Substitutions in a nanobody against a Terriglobus albidus cytoplasmic protein

The target was a cytoplasmic protein from Terriglobus albidus, possibly one domain of it, with this sequence: MATSPVTAADPITCDPEHYTVEFENEKVRVLRIRYGPHEKSPMHSHPPLVGIFLTPHHSRHILANGEVLNMQGNAGDVQYLDSIQHAPENMSDEPFEVIAVELKS

The starting nanobody, numbered sequentially rather than by an antibody scheme, was: EVQLQASGGGLVQPGGSLRLSCAASGITVSDYQMSWYRQAPGKQREVVATILPTGKPYYQDSVEGRFTISRDMAKNTVYLQMNSLKPEDTAVYFCNAKSPTDWFGNYWGQGTQVTVSS

Computed backbone of the complex, before any changes:
Amino acid sequence: MATSPVTAADPITCDPEHYTVEFENEKVRVLRIRYGPHEKSPMHSHPPLVGIFLTPHHSRHILANGEVLNMQGNAGDVQYLDSIQHAPENMSDEPFEVIAVELKS
Amino acid sequence: EVQLQASGGGLVQPGGSLRLSCAASGITVSDYQMSWYRQAPGKQREVVATILPTGKPYYQDSVEGRFTISRDMAKNTVYLQMNSLKPEDTAVYFCNAKSPTDWFGNYWGQGTQVTVSS
């Protein structure tokens, strides 16, 4: 879902502290995503992905169009997301961790 | 004990070159996502370049084409070759090692100063 004329940076390029590549092949790139309490990331983009939450989570996302999306849930949540450009913030006093399987096609 | 020893900073003229080194002990650099960050006075720390365990590099737009991140596996050392230096590259540069699989595998080296001025 591209909503601006300029695609935001890859999360590894702009925020390798929170985003690491655990596995990559020609079909997927699997990210390990870790935010400490109240940590933020600059605006970045993902292709469509499946997110698997390893912890409880409460986050606020500024989207490329300026809209704010709040997300909250539990460990074990699994979500599919179409392409997104967002700047996440962990709104919790607890860290959160996600496995994101980015789809290459 | 994990240690990251950054070195190679200095004073250079615009257009000059420097190579920063980050010698690691206590980890094997090819097991980690290795990054160079920089922090200019009064600015927030920002990432400059990252090399994945696979060897795939990523660069901030402002340095792509001028900086090269690389590794020497025999010396367990990560480098940042900085060419065509500009005054805006002036900063303290830090190396970082982040485990792709271990939450607590996150290590920082001390900074090395790079100053680009005439």

Every structure and binding effect described here was inferred by computation, and none was measured.

The first candidate, K98L in CDR3, gave a large predicted loss. The binder's Lys98 had hydrogen-bonded to the backbone of target Glu17 and rested against Thr20, although it also lay near the like charge of target Arg34. With leucine, the nanobody could not be placed with confidence. Keeping the hydrogen bond probably mattered more than relieving any repulsion, and the starting sequence remained the working design.

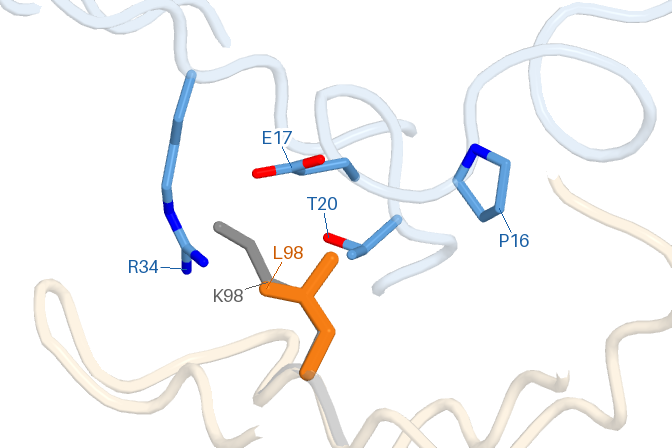
K98L overlaid on the earlier pose near target Glu17, Thr20 and Arg34, with the old side chain gray, the new one orange and target residues blue. Dashes in these pictures mark polar contacts in a single prediction; the text goes by what most predictions agree on, which may be fewer bonds.

Next came Y59N in CDR2, which was predicted to be neutral. Tyrosine only grazed the target's Thr13, and asparagine did the same, so the ring apparently contributed little to the interface. The working design kept its tyrosine.

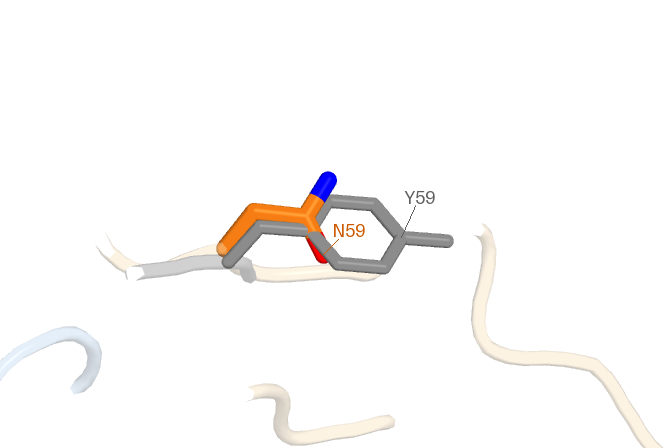
Y59N, with no target residue close enough to be drawn.

One position earlier, Y58E came out far behind in the prediction. The binder's Tyr58 had lain against target Ile12 and Thr13 and hydrogen-bonded to Arg29. Glutamate might in principle pair with that arginine, but no reliable complex emerged. It likely could not replace the ring's nonpolar surface, and it brought negative charge toward the target's Asp10 and Glu24.

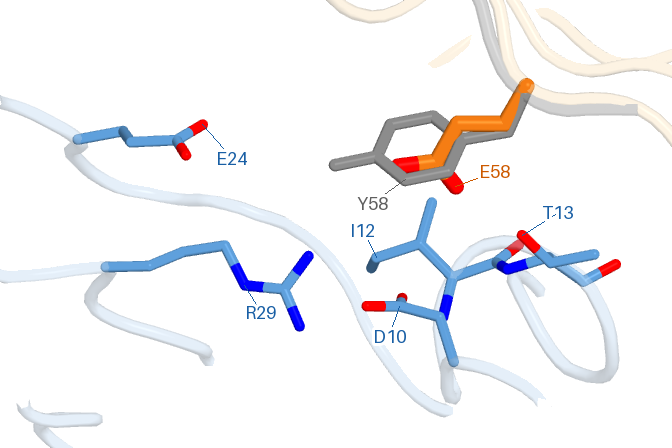
Y58E overlaid on the earlier pose, with target Asp10, Ile12, Thr13, Glu24 and Arg29.

With S35G in CDR1, predicted binding was much weaker. The binder's Ser35 had merely brushed target Pro16, yet the glycine variant had no dependable binding orientation. So light a contact does not explain the result. Glycine may have loosened the nanobody's own backbone, and serine stayed.

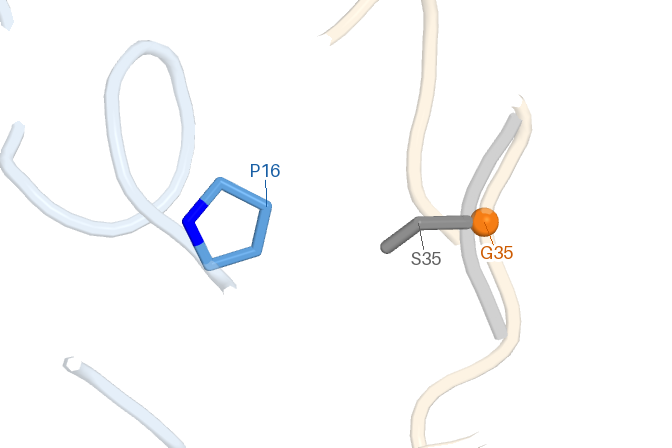
S35G overlaid on the earlier pose beside target Pro16.

The CDR2 substitution L52P was computed to be strongly unfavorable. The binder's Leu52 had made a hydrophobic contact with target Val21, and with proline the position of the whole nanobody became uncertain. Proline has less reach, restricts the backbone and lacks an amide hydrogen, any of which could have disturbed this part of the loop.

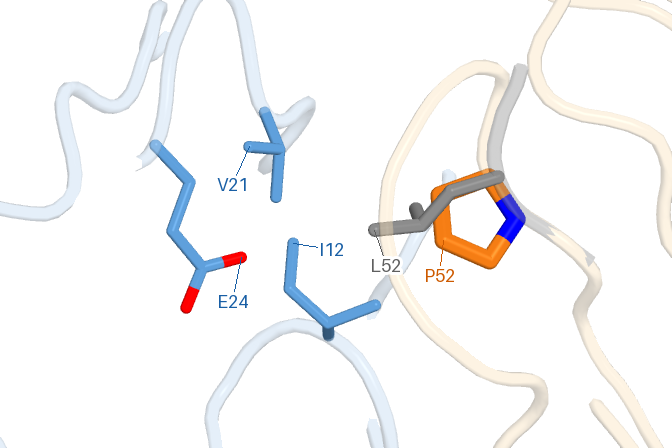
L52P overlaid on the earlier pose, with target Ile12, Val21 and Glu24.

At the same position, L52I produced a predicted gain. Isoleucine sat against target Val21 just as leucine had, so no new partner accounted for the difference. It preserves the size and hydrophobic character while branching closer to the backbone, which may have improved the fit or steadied the loop. This candidate became the working design.

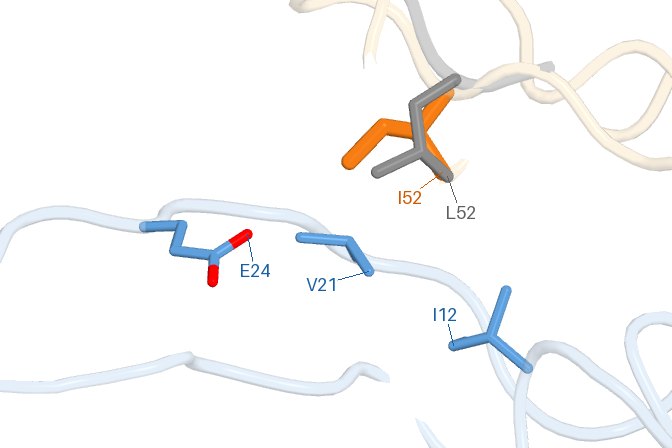
L52I among target Ile12, Val21 and Glu24.

T50V, also in CDR2, was predicted to be highly deleterious. The binder's Thr50 had made only glancing contact with target Ile12 and Pro16, and valine left the complex without a trustworthy arrangement. The two side chains have nearly the same shape, which suggests that the threonine hydroxyl mattered, although no hydrogen bond to the target was there to explain it.

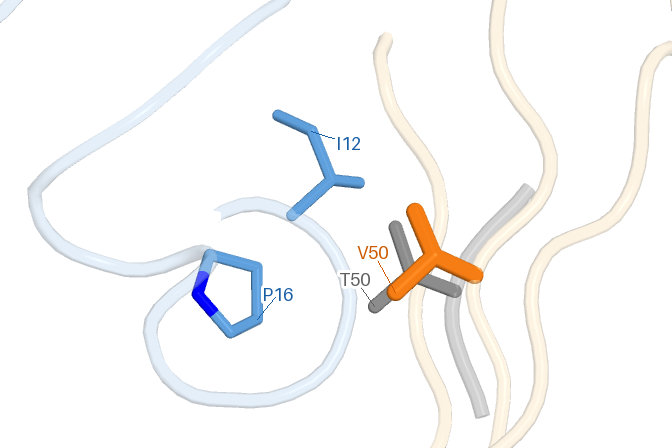
T50V near target Ile12 and Pro16.

In CDR1, Q33V brought a large predicted loss. The binder's Gln33 had hydrogen-bonded to the backbone of target Pro16, Tyr19 and Val21 while lying against Thr20. A glutamine amide can both donate and accept hydrogen bonds, which suits exposed backbone. The short, nonpolar valine side chain can do neither, and no convincing pose was found.

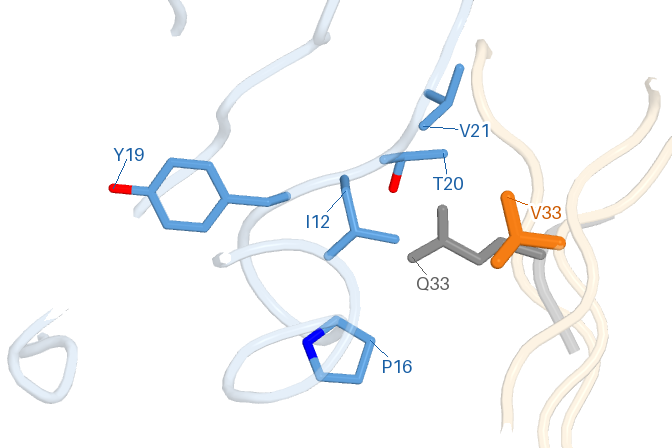
Q33V with target Pro16, Tyr19, Thr20 and Val21.

The following candidate, Q33Y, came out well behind in the prediction, again without a credible placement on the target. Tyrosine does offer a hydrogen-bonding group, but at the end of a bulky, rigid ring. It probably could not meet the target backbone where the glutamine amide had, so Gln33 remained in the working design.

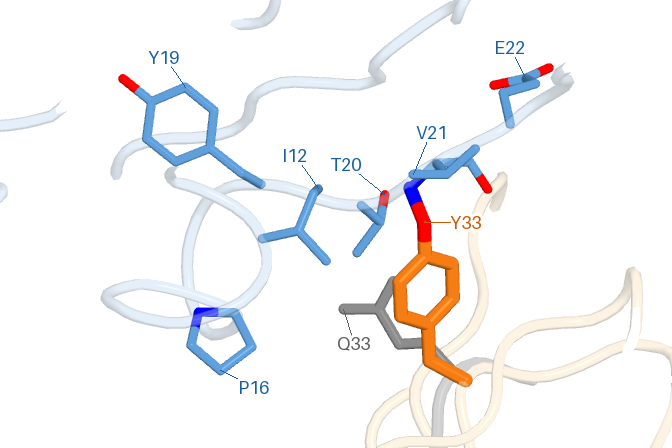
Q33Y with target Pro16, Tyr19, Thr20, Val21 and Glu22.

Back in CDR2, P53Y was computed to be favorable. The binder's Pro53 had made no consistent contact with the target. Tyrosine lay against target Glu22 and Phe23 and hydrogen-bonded to the backbone of Glu24, a good use of a side chain with both a broad face and a polar tip. The binder's Thr101 lost its packing against target Glu22, but the new contacts seemed to outweigh that. Tyr53 joined Ile52 in the working design.

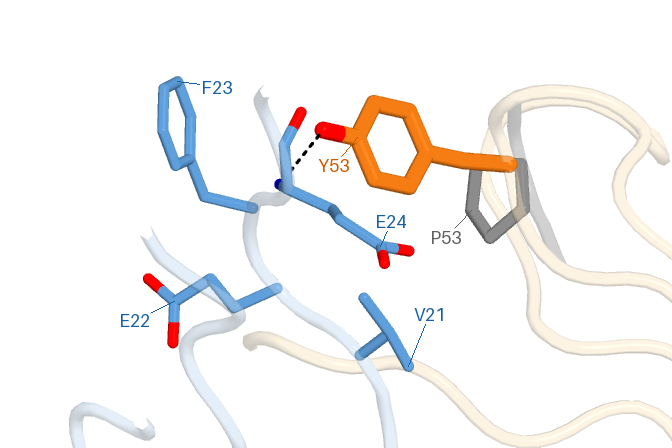
P53Y beside target Val21, Glu22, Phe23 and Glu24.

For Q33K, predicted binding was far weaker, and the nanobody found no well-defined seat on the target. Lysine is long and flexible like glutamine, but its charged tip only donates hydrogen bonds and is costly to bury. Taken with valine and tyrosine, this suggested that the target backbone around Pro16, Tyr19 and Val21 suited a neutral amide at just this reach.

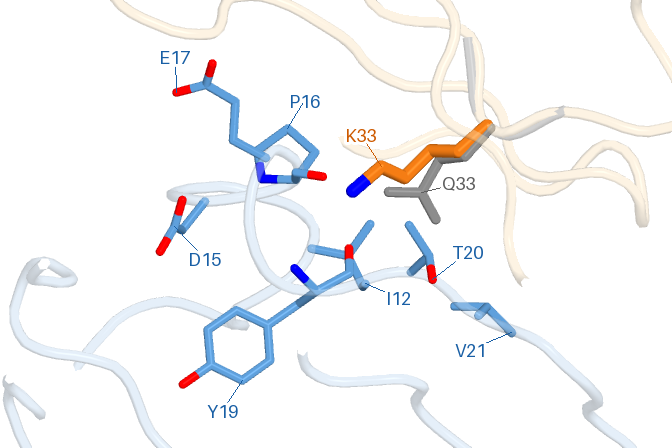
Q33K overlaid on the earlier pose, with target Pro16, Glu17, Tyr19, Thr20 and Val21.

Then T50L was computed to be very unfavorable. In the working design, the binder's Thr50 now sat firmly against target Ile12. Leucine might seem a natural partner for isoleucine, yet no confident complex resulted. Both valine and leucine removed the hydroxyl, so this position may need a small polar side chain, with leucine's bulk a possible further problem.

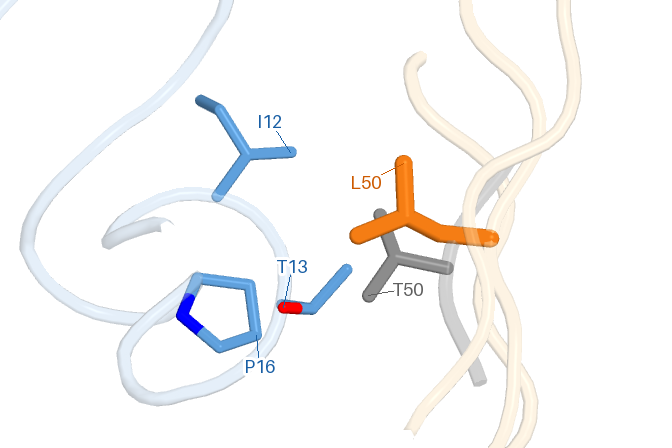
T50L near target Ile12, Thr13 and Pro16.

In CDR3, W103R came out ahead in the prediction. The binder's Trp103 had spread across target Arg34, Tyr35, Pro95, Phe96 and Glu97, whereas arginine packed only against Arg34. The contacts do not readily explain the gain, since the footprint shrank and like charges came together. Arginines can stack their flat ends, and the target is acidic overall, but these are only possible reasons; no salt bridge to target Glu97 appeared. Arg103 was carried into the working design.

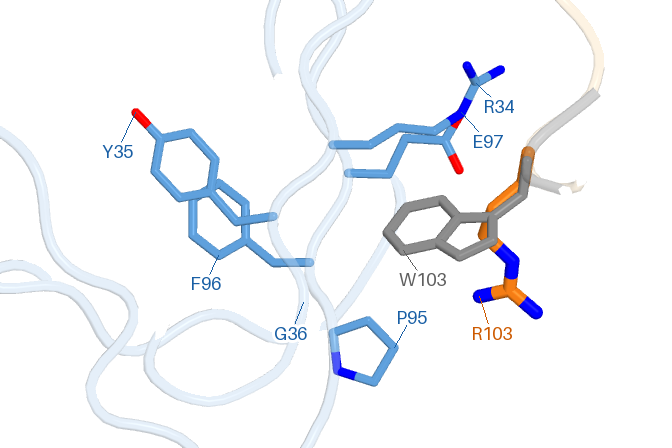
W103R with target Arg34, Tyr35, Pro95, Phe96 and Glu97.

The substitution Y53R led to a predicted loss. Arginine hydrogen-bonded to the backbone of target Glu22, but gave up tyrosine's packing on Glu22 and Phe23 and its bond to the Glu24 backbone. Despite the nearby glutamates, it formed no salt bridge. Positive charge appeared to be a poor trade for the ring, and tyrosine stayed.

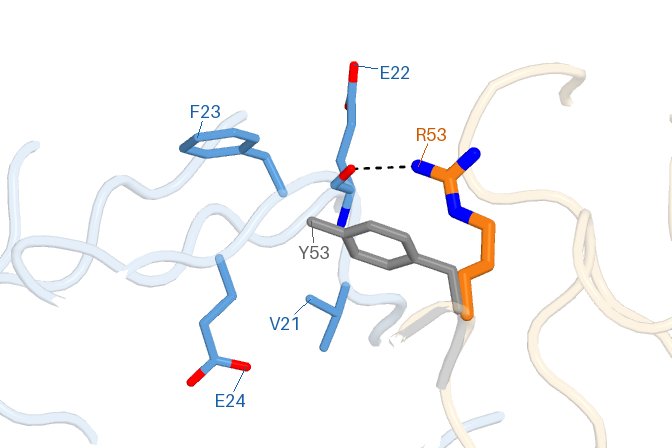
Y53R beside target Val21, Glu22, Phe23 and Glu24.

Y53Q, at the same CDR2 position, was predicted to be deleterious. Glutamine found a hydrogen bond to the backbone of target Val21, but it too lost the contacts tyrosine had made. Since both flexible replacements bonded to the backbone and still fell behind, the ring's packing was the likelier source of tyrosine's advantage.

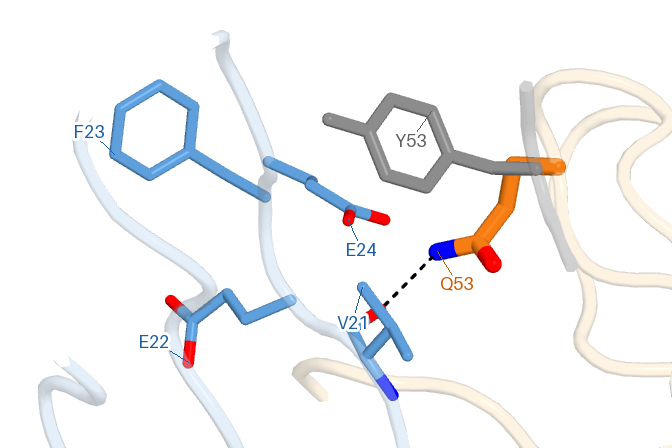
Y53Q beside target Val21, Glu22, Phe23 and Glu24.

Y32N in CDR1 left predicted binding essentially unchanged. Neither tyrosine nor asparagine held a lasting contact with the target, which probably explains why the position was tolerant even though it adjoined the binder's sensitive Gln33. The substitution was not carried forward.

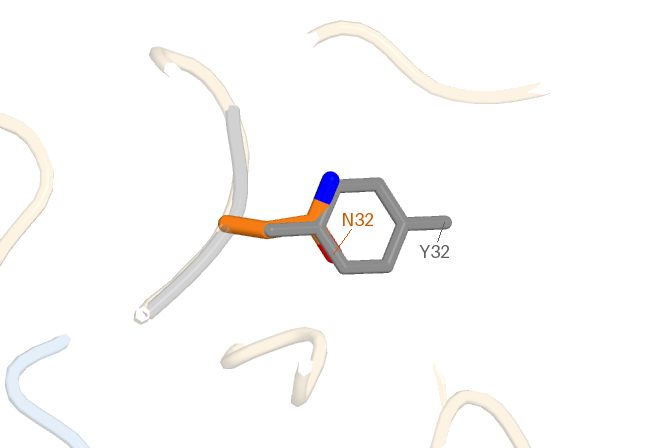
Y32N, with no target residue near enough to be shown.

With R103M in CDR3, predicted binding was weaker. The binder's arginine had packed against target Arg34, while methionine only skimmed Arg34 and Glu97. Arginine had now come out ahead of both a large aromatic and a flexible nonpolar side chain, so its charged, flat end may have been the useful feature. The working design retained it.

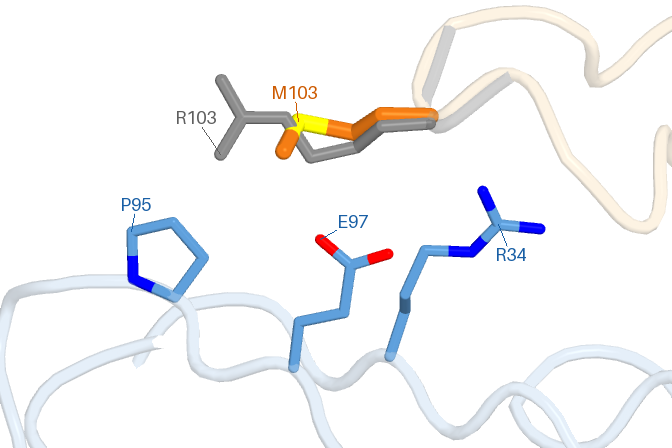
R103M with target Arg34, Pro95 and Glu97.

The best design overall combined L52I, P53Y and W103R. It came out far ahead of the start in the prediction, with moderate confidence in its modelled interface.

Its sequence was: EVQLQASGGGLVQPGGSLRLSCAASGITVSDYQMSWYRQAPGKQREVVATIIYTGKPYYQDSVEGRFTISRDMAKNTVYLQMNSLKPEDTAVYFCNAKSPTDRFGNYWGQGTQVTVSS

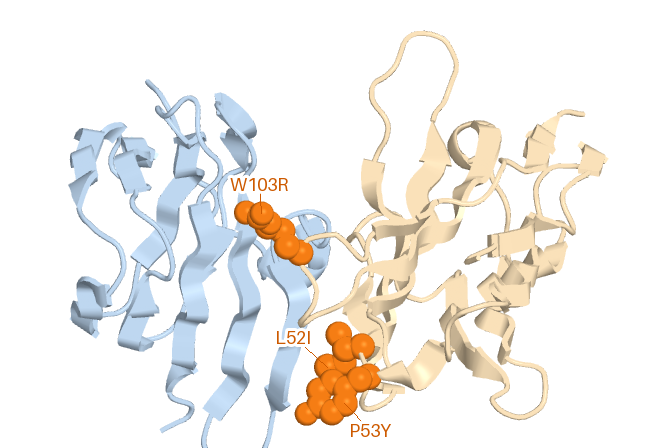
The final complex, with the target pale blue, the binder pale orange and the side chains that differ from the start as orange spheres.

For this target, the predictions favor a binder that hydrogen-bonds to the exposed backbone from target Pro16 to Val21. That called for the amide of binder Gln33 and for Lys98, which bonded to the backbone of target Glu17. Beside them, CDR2 did best with a branched hydrophobic Ile52 against target Val21, an aromatic Tyr53 over target Glu22 and Phe23, and Tyr58 contacting target Asp10, Ile12 and Arg29. The small hydroxyl side chains of binder Ser35 and Thr50 were worth preserving, and arginine was the preferred residue at binder position 103, against target Arg34.

Other contacts in the final model were never tested by substitution. The binder's Tyr37 bonded to the backbone of target Glu17, and its Val47 lay against target Cys14 and Pro16. Binder Arg45 and Lys56 formed salt bridges with target Glu17 and Glu24, respectively. The CDR3 backbone from Ser99 to Thr101 hydrogen-bonded to target Arg34, with binder Thr101 again resting on target Glu22.

The predictions argue against replacing binder Gln33, and against glycine at 35, nonpolar residues at 50, proline at 52, flexible polar residues at 53, glutamate at 58, leucine at 98 and methionine at 103. Binder positions 32 and 59 tolerated asparagine without benefit. Contact area alone was an unreliable guide, so the predictions favor preserving the hydrogen bonds to the target backbone and adding aromatic packing where the strand around target Phe23 offers room for it.